# Mutating a minibinder against ribosomal protein L7Ae

The starting design is a 76-residue minibinder that rests two helices against ribosomal protein L7Ae from Pseudobutyrivibrio. All structures and binding outcomes here are computed, not measured.

Target sequence: MAVDKGLNMISMAMKAGRLVSGEFACEQAIKDGVGELCIVATDASDNTKKSFSNSCEFYDVKYVEYGTKESLGHAIGKEYRASIVVCDENLSLSILDKILK

Starting design: SAIAELEAELNRMMGEIIHSMASSFKLPLVRLAAQIPDALTDAAARRELIAGLREAAQKGNPEQRAKFQRIIQQLQ

In silico complex, binder last:
Amino acid sequence: MAVDKGLNMISMAMKAGRLVSGEFACEQAIKDGVGELCIVATDASDNTKKSFSNSCEFYDVKYVEYGTKESLGHAIGKEYRASIVVCDENLSLSILDKILK
Amino acid sequence: SAIAELEAELNRMMGEIIHSMASSFKLPLVRLAAQIPDALTDAAARRELIAGLREAAQKGNPEQRAKFQRIIQQLQ
């Protein structure tokens, strides 16, 4: 099984205190200018995807869909997470580099 | 449900505090807010959240400190 370097970097961002998860915390990070990259699971609901993509567009936060609720959750020590927000510019760029390849 | 209503009220109050605090404090506060769901169903998580809120309150002005204390009261 290939190593997912994007998920590894997400785990590191969580351990470094530069990542939030959960619907309210992610939306809050986007609105208050601390969020740099919003990642929504590909199996998240259409309502969730639309809500975060609209918020990210309005507040100029990078938005991607990646992984699953299970894989994102596991990367940060949870069972399932539909969304995460990376709150560090350099880490966000590094994560994007890994997941967009 | 009563838990869902409490969560919504706690989220609203946290959002107000986060908006009013200096930029350097916003991420730590958003991270505290992210703990709210677990704190509503787990006593150990709730004690940790209350401790974090008390620490954060020390950095606020009197109005902000009062808002933190109100959140803490809702958790107790």

On binder helix 1, Asn11 lies against the target's Phe24, and Ile18 against its Gln28 and Asp32. Helix 2 reaches more widely: Lys26 meets target Val34, Leu27 meets Arg18 and Cys87, and Val30 covers Val20, Ala25 and Gln28. Further along, binder Arg31 touches target Gly17, Ala33 touches Phe24, and Asp38 forms a salt bridge with Lys78.

Each candidate is built from, and compared with, the parent sequence, meaning the best design so far.

## Candidate 1: N11D + K26R

Binder Asn11 touches target Phe24, and binder Lys26 touches target Val34. Is N11D + K26R affinity-enhancing, affinity-reducing or affinity-neutral?

Result: Strongly affinity-reducing, by prediction. No reliable pose emerges. A negative charge beside an aromatic ring may be unfavorable, but either mutation could be responsible.

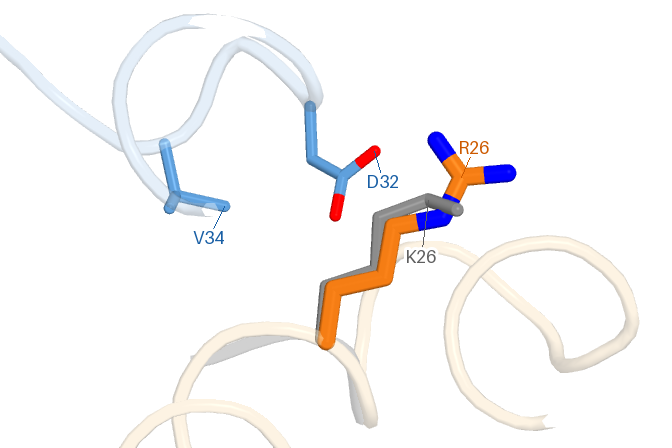
K26R near target Asp32 and Val34, with the old side chain gray, the new one orange and target residues blue. Only one of the repeated predictions is pictured each time, with dashes for its possible hydrogen bonds; the text goes by what most predictions agree on, which may be fewer bonds.

## Candidate 2: R31A + A34Y

On helix 2, Arg31 rests against target Gly17, while Ala34 grazes target Ser21 and Ala25. How would you rate R31A + A34Y for binding?

Result: Very harmful, the prediction suggests. The binder cannot be placed with confidence. Tyrosine may need more room than this site offers, and alanine may not reach Gly17.

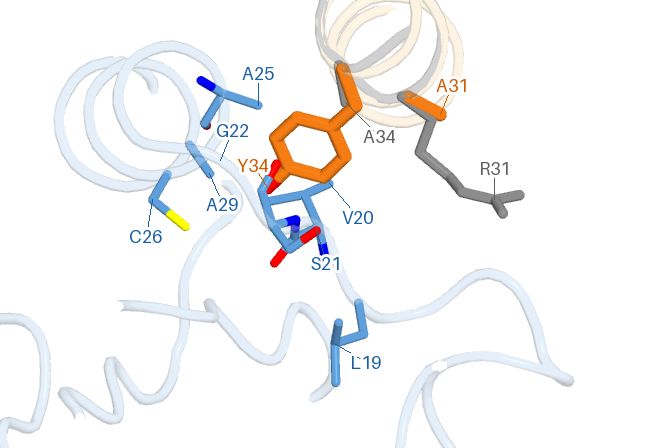
R31A + A34Y laid onto the earlier design's pose, near target Val20, Ser21 and Ala25.

## Candidate 3: N11L + K26N

Binder Asn11, beside target Phe24, becomes hydrophobic, and Lys26, beside target Val34, becomes short and neutral. True or false: N11L + K26N costs some binding.

Result: True, much predicted binding is lost. The pose is uncertain, so contacts offer no explanation, although leucine would ordinarily suit an aromatic neighbor.

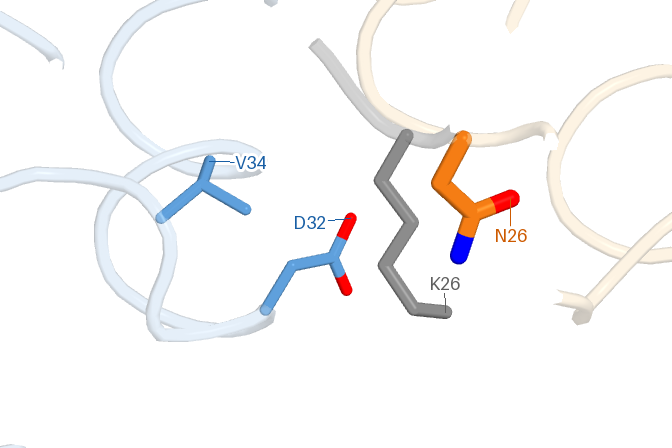
K26N beside target Asp32 and Val34.

## Candidate 4: N11W + A34I

Larger side chains replace binder Asn11, against target Phe24, and Ala34, at the edge of target Ser21 and Ala25. How does N11W + A34I compare with the parent sequence?

Result: It falls far short in predicted affinity. No dependable pose is found, perhaps because the added bulk holds the helices away from the target.

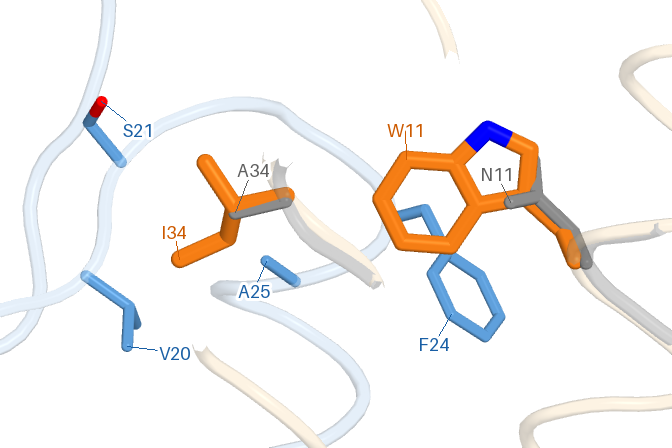
N11W + A34I overlaid on the earlier design's pose, with target Ser21, Phe24 and Ala25.

## Candidate 5: L27K + R31V

Binder Leu27 lies against target Arg18 and Cys87, and Arg31 against target Gly17. Does L27K + R31V enhance affinity, reduce it or leave it unchanged?

Result: It sharply reduces computed affinity. The binder's placement becomes unreliable. Lysine may bury a charge where leucine fits, and valine is both shorter than arginine and less suited to a helix.

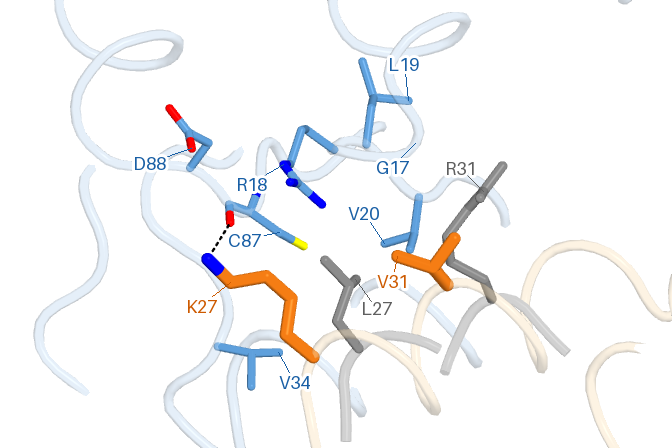
L27K + R31V near target Gly17, Arg18 and Cys87.

## Candidate 6: L27Q + R31V

Now neutral glutamine replaces binder Leu27 beside target Arg18 and Cys87, with valine again replacing Arg31 beside target Gly17. How does L27Q + R31V rate?

Result: Most likely very harmful to modelled binding. Again there is no trustworthy pose. Charge at position 27 therefore cannot explain both losses; removing leucine or introducing the shared valine could.

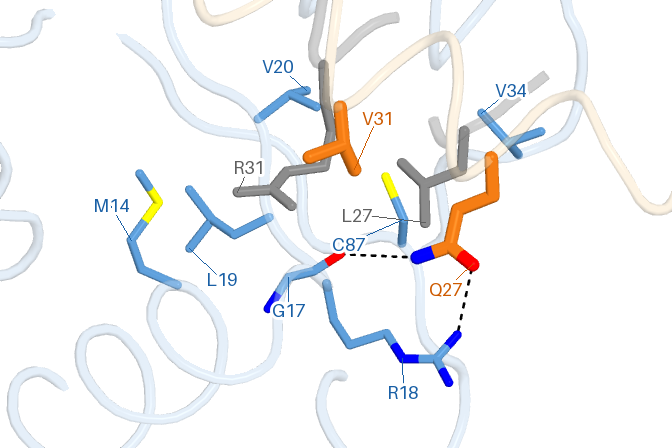
L27Q + R31V near target Gly17, Arg18, Val20 and Cys87.

## Candidate 7: A8R + H19T

On helix 1, Ala8 has no steady target contact, and His19 only brushes target Asp32. True or false: A8R + H19T costs some binding.

Result: False; it gains predicted binding, and both mutations enter the parent sequence. Arg8 has no consistent partner, while Thr19 lightly touches target Gln28 and Asp32. These small contact changes do not explain the gain.

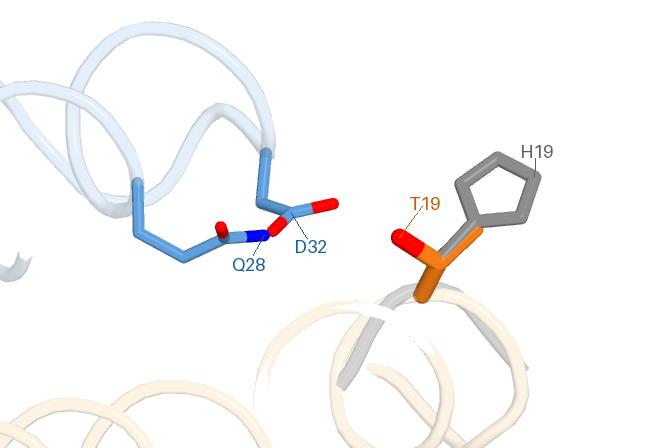
H19T beside target Gln28 and Asp32.

## Candidate 8: K26R + A34S

In the new parent sequence, Lys26 forms a salt bridge with target Asp32, and Ala34 grazes target Ser21 and Ala25. How does K26R + A34S compare?

Result: It falls short in predicted affinity. Arg26 hydrogen-bonds to the backbone of Asp32, and Ser34 skims target Val20, Ser21 and Ala25. Binder Asp38 gains a salt bridge with target Arg81, which may not make up for the one lost at Asp32.

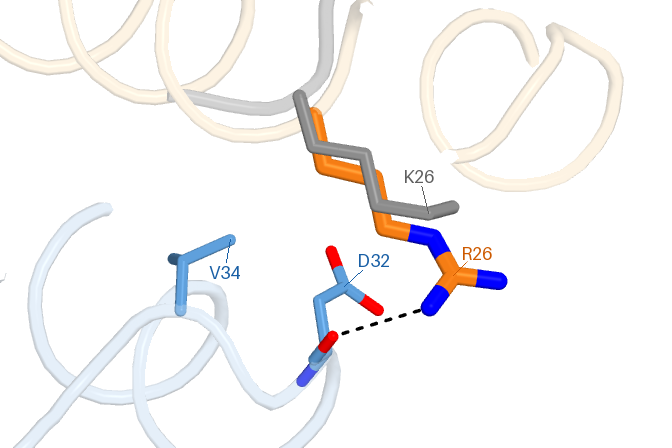
K26R with target Asp32 and Val34.

## Candidate 9: G15S + K26R

Gly15 on helix 1 lightly contacts target Phe24 and Gln28, while binder Lys26 pairs with target Asp32. Is G15S + K26R affinity-enhancing, affinity-reducing or affinity-neutral?

Result: Predicted to be strongly affinity-reducing. Ser15 gains a hydrogen bond to Gln28, but Arg26 again trades the salt bridge for a backbone hydrogen bond. That trade may be costly, and serine may crowd a space that glycine leaves open.

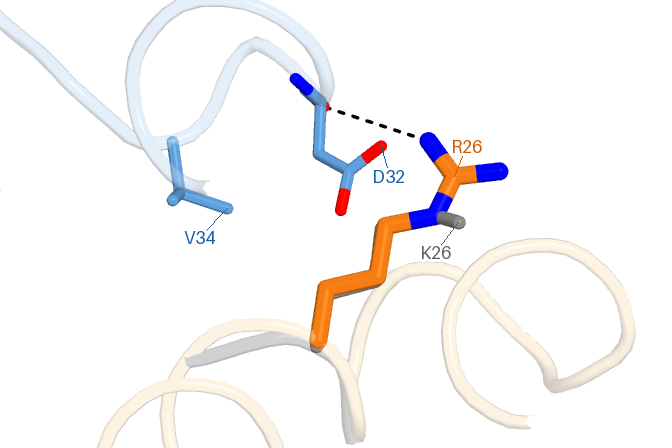
K26R next to target Asp32 and Val34.

## Candidate 10: N11Q + I18V

Binder Asn11, against target Phe24, gains one carbon, and Ile18, against target Gln28, loses one. How would you rate N11Q + I18V?

Result: Very harmful to expected binding. Gln11 still meets Phe24, and Val18 meets target Gln28 and Asp32, but binder Ala33 loses its contact with Phe24. Even conservative mutations on one helix may shift how the other sits.

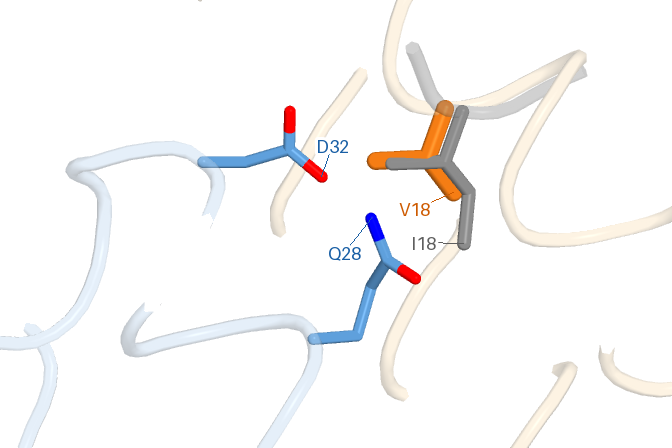
I18V beside target Gln28 and Asp32.

## Candidate 11: I18R + L27I

Binder Ile18 rests on target Gln28, and Leu27 on target Arg18 and Cys87. True or false: I18R + L27I costs some binding.

Result: True, and the predicted loss is large. No convincing pose remains. A long charged residue at 18, or branching nearer the backbone at 27, could disturb close packing.

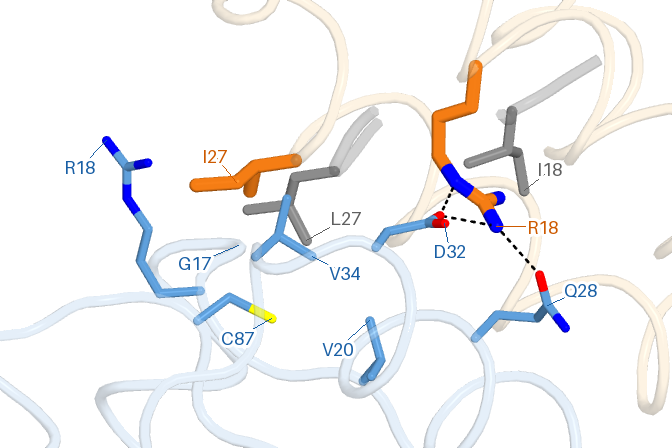
I18R + L27I with target Arg18, Gln28, Asp32 and Cys87.

## Candidate 12: N11A + Q35R

Binder Asn11 touches target Phe24, whereas Gln35 on helix 2 has no lasting target contact. How does N11A + Q35R compare with the parent sequence?

Result: It falls far below in computed affinity. Ala11 still touches Phe24, Arg35 finds no regular partner, and binder Thr19 gains a hydrogen bond to target Asp32. The contacts leave the loss unexplained.

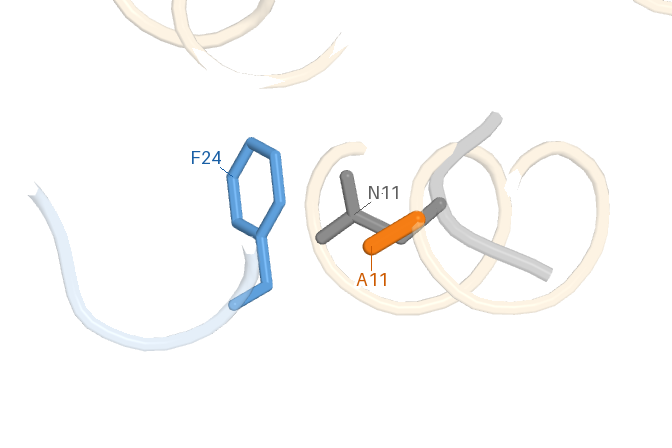
N11A beside target Phe24.

## Candidate 13: N11A + R31Q

Binder Asn11 sits against target Phe24, and Arg31 against target Gly17. Does N11A + R31Q enhance, reduce or preserve affinity?

Result: It greatly reduces predicted affinity. The pose is too uncertain to read. Sharing N11A with the previous candidate casts suspicion on that mutation, though neither candidate isolates it.

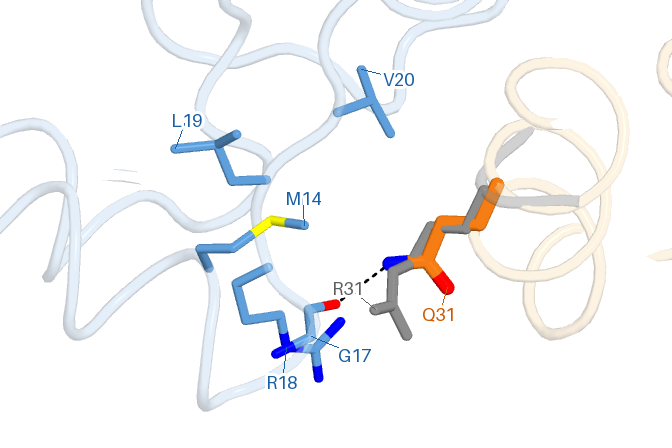
R31Q near target Met14, Gly17 and Arg18.

## Candidate 14: A33M + N61D

Ala33 on helix 2 contacts target Phe24, while Asn61, in a binder loop, makes no steady target contact. How does A33M + N61D rate?

Result: Highly beneficial, by prediction, and both mutations join the parent sequence. Met33 lies against target Ala25 and Gln28, and binder Glu7 now meets Phe24. Asp61 has no consistent target contact. Flexible, hydrophobic methionine plausibly fills space along the target helix, although a contribution from N61D cannot be excluded.

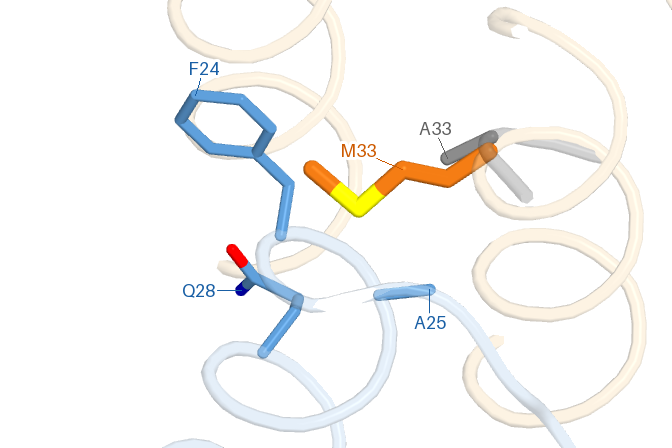
A33M with target Phe24, Ala25 and Gln28.

## Candidate 15: S24E + R31Q

On binder helix 2, Ser24 has no regular target partner, and Arg31 touches target Gly17. True or false: S24E + R31Q costs some binding.

Result: False; predicted binding is about the same, and the parent sequence stays unchanged. Glu24 makes no steady contact, Gln31 hydrogen-bonds to the backbone of Gly17, and binder Thr19 gains a hydrogen bond to target Asp32. Glutamine seems an adequate substitute here, which further implicates N11A in candidate 13.

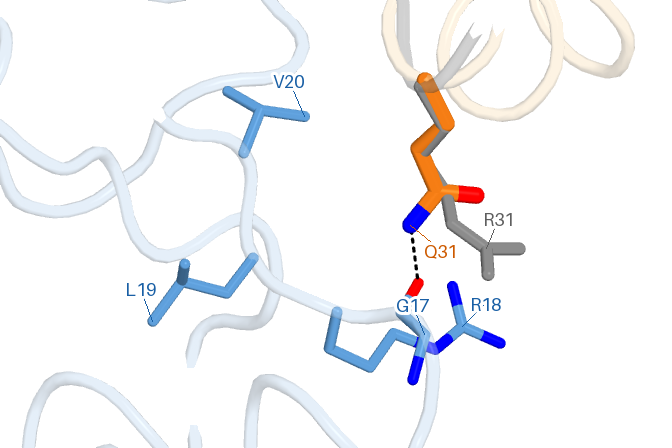
R31Q beside target Gly17, Arg18, Leu19 and Val20.

## Candidate 16: E7R + M33Q

Binder Glu7 lies against target Phe24, and Met33 against target Ala25 and Gln28. How does E7R + M33Q compare with the parent sequence?

Result: It falls far short in predicted affinity. Arg7 only grazes Phe24, and Gln33 keeps Gln28 but loses Ala25. Reduced packing at either site probably outweighs the hydrogen bond that binder Thr19 gains to target Asp32.

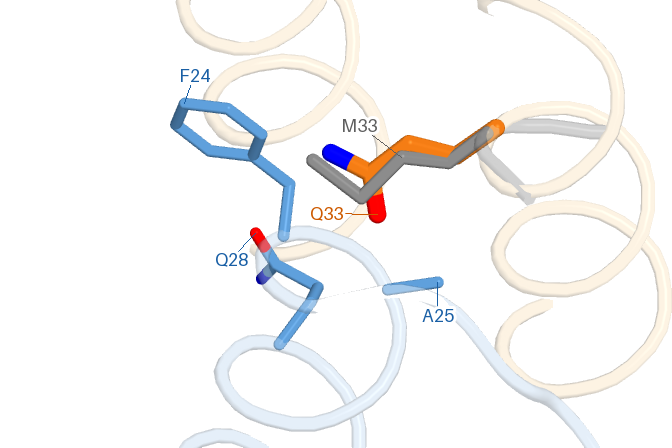
M33Q near target Phe24, Ala25 and Gln28.

## The final design: A8R + H19T + A33M + N61D

Candidate 14 is the best overall, with a confidently modelled interface and far better predicted binding than the starting design.

Final sequence: SAIAELERELNRMMGEIITSMASSFKLPLVRLMAQIPDALTDAAARRELIAGLREAAQKGDPEQRAKFQRIIQQLQ

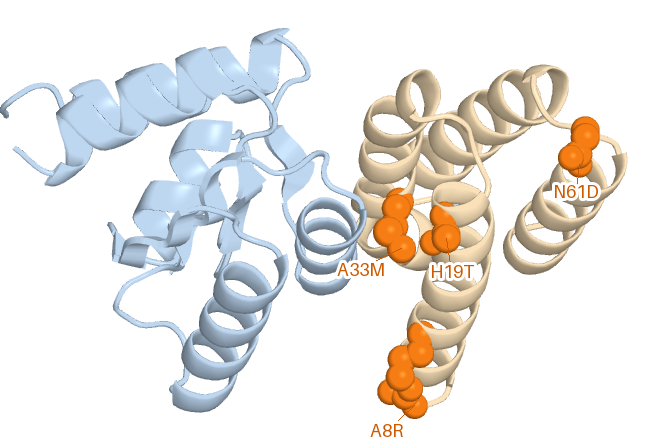
The whole final complex, with the target pale blue, the binder pale orange and side chains that differ from the start as orange spheres.

## What this target wants from a binder

The predictions favor a hydrophobic face on binder helix 2: Leu27 against target Arg18 and Cys87, Val30 against Val20 and Ala25, and a long nonpolar Met33 against Ala25 and Gln28. Two salt bridges flank it, from binder Lys26 to target Asp32 and from binder Asp38 to target Lys78. Binder position 31 appears to accept arginine or glutamine, both long enough to reach target Gly17.

On helix 1, the favored design surrounds target Phe24 with Glu7, Arg8 and Asn11, and sets hydrophobic Ile18 against target Gln28 and Asp32.

Because every mutation comes paired with another, individual warnings are tentative. The predictions favor keeping binder Asn11, Ile18, Lys26 and Leu27, even over similar residues, and leaving Gly15 and Ala34 small. They disfavor candidates with alanine or valine at 31, or glutamine at 33. An extra hydrogen bond or salt bridge is no assurance of better predicted binding, since several poorer candidates gain one.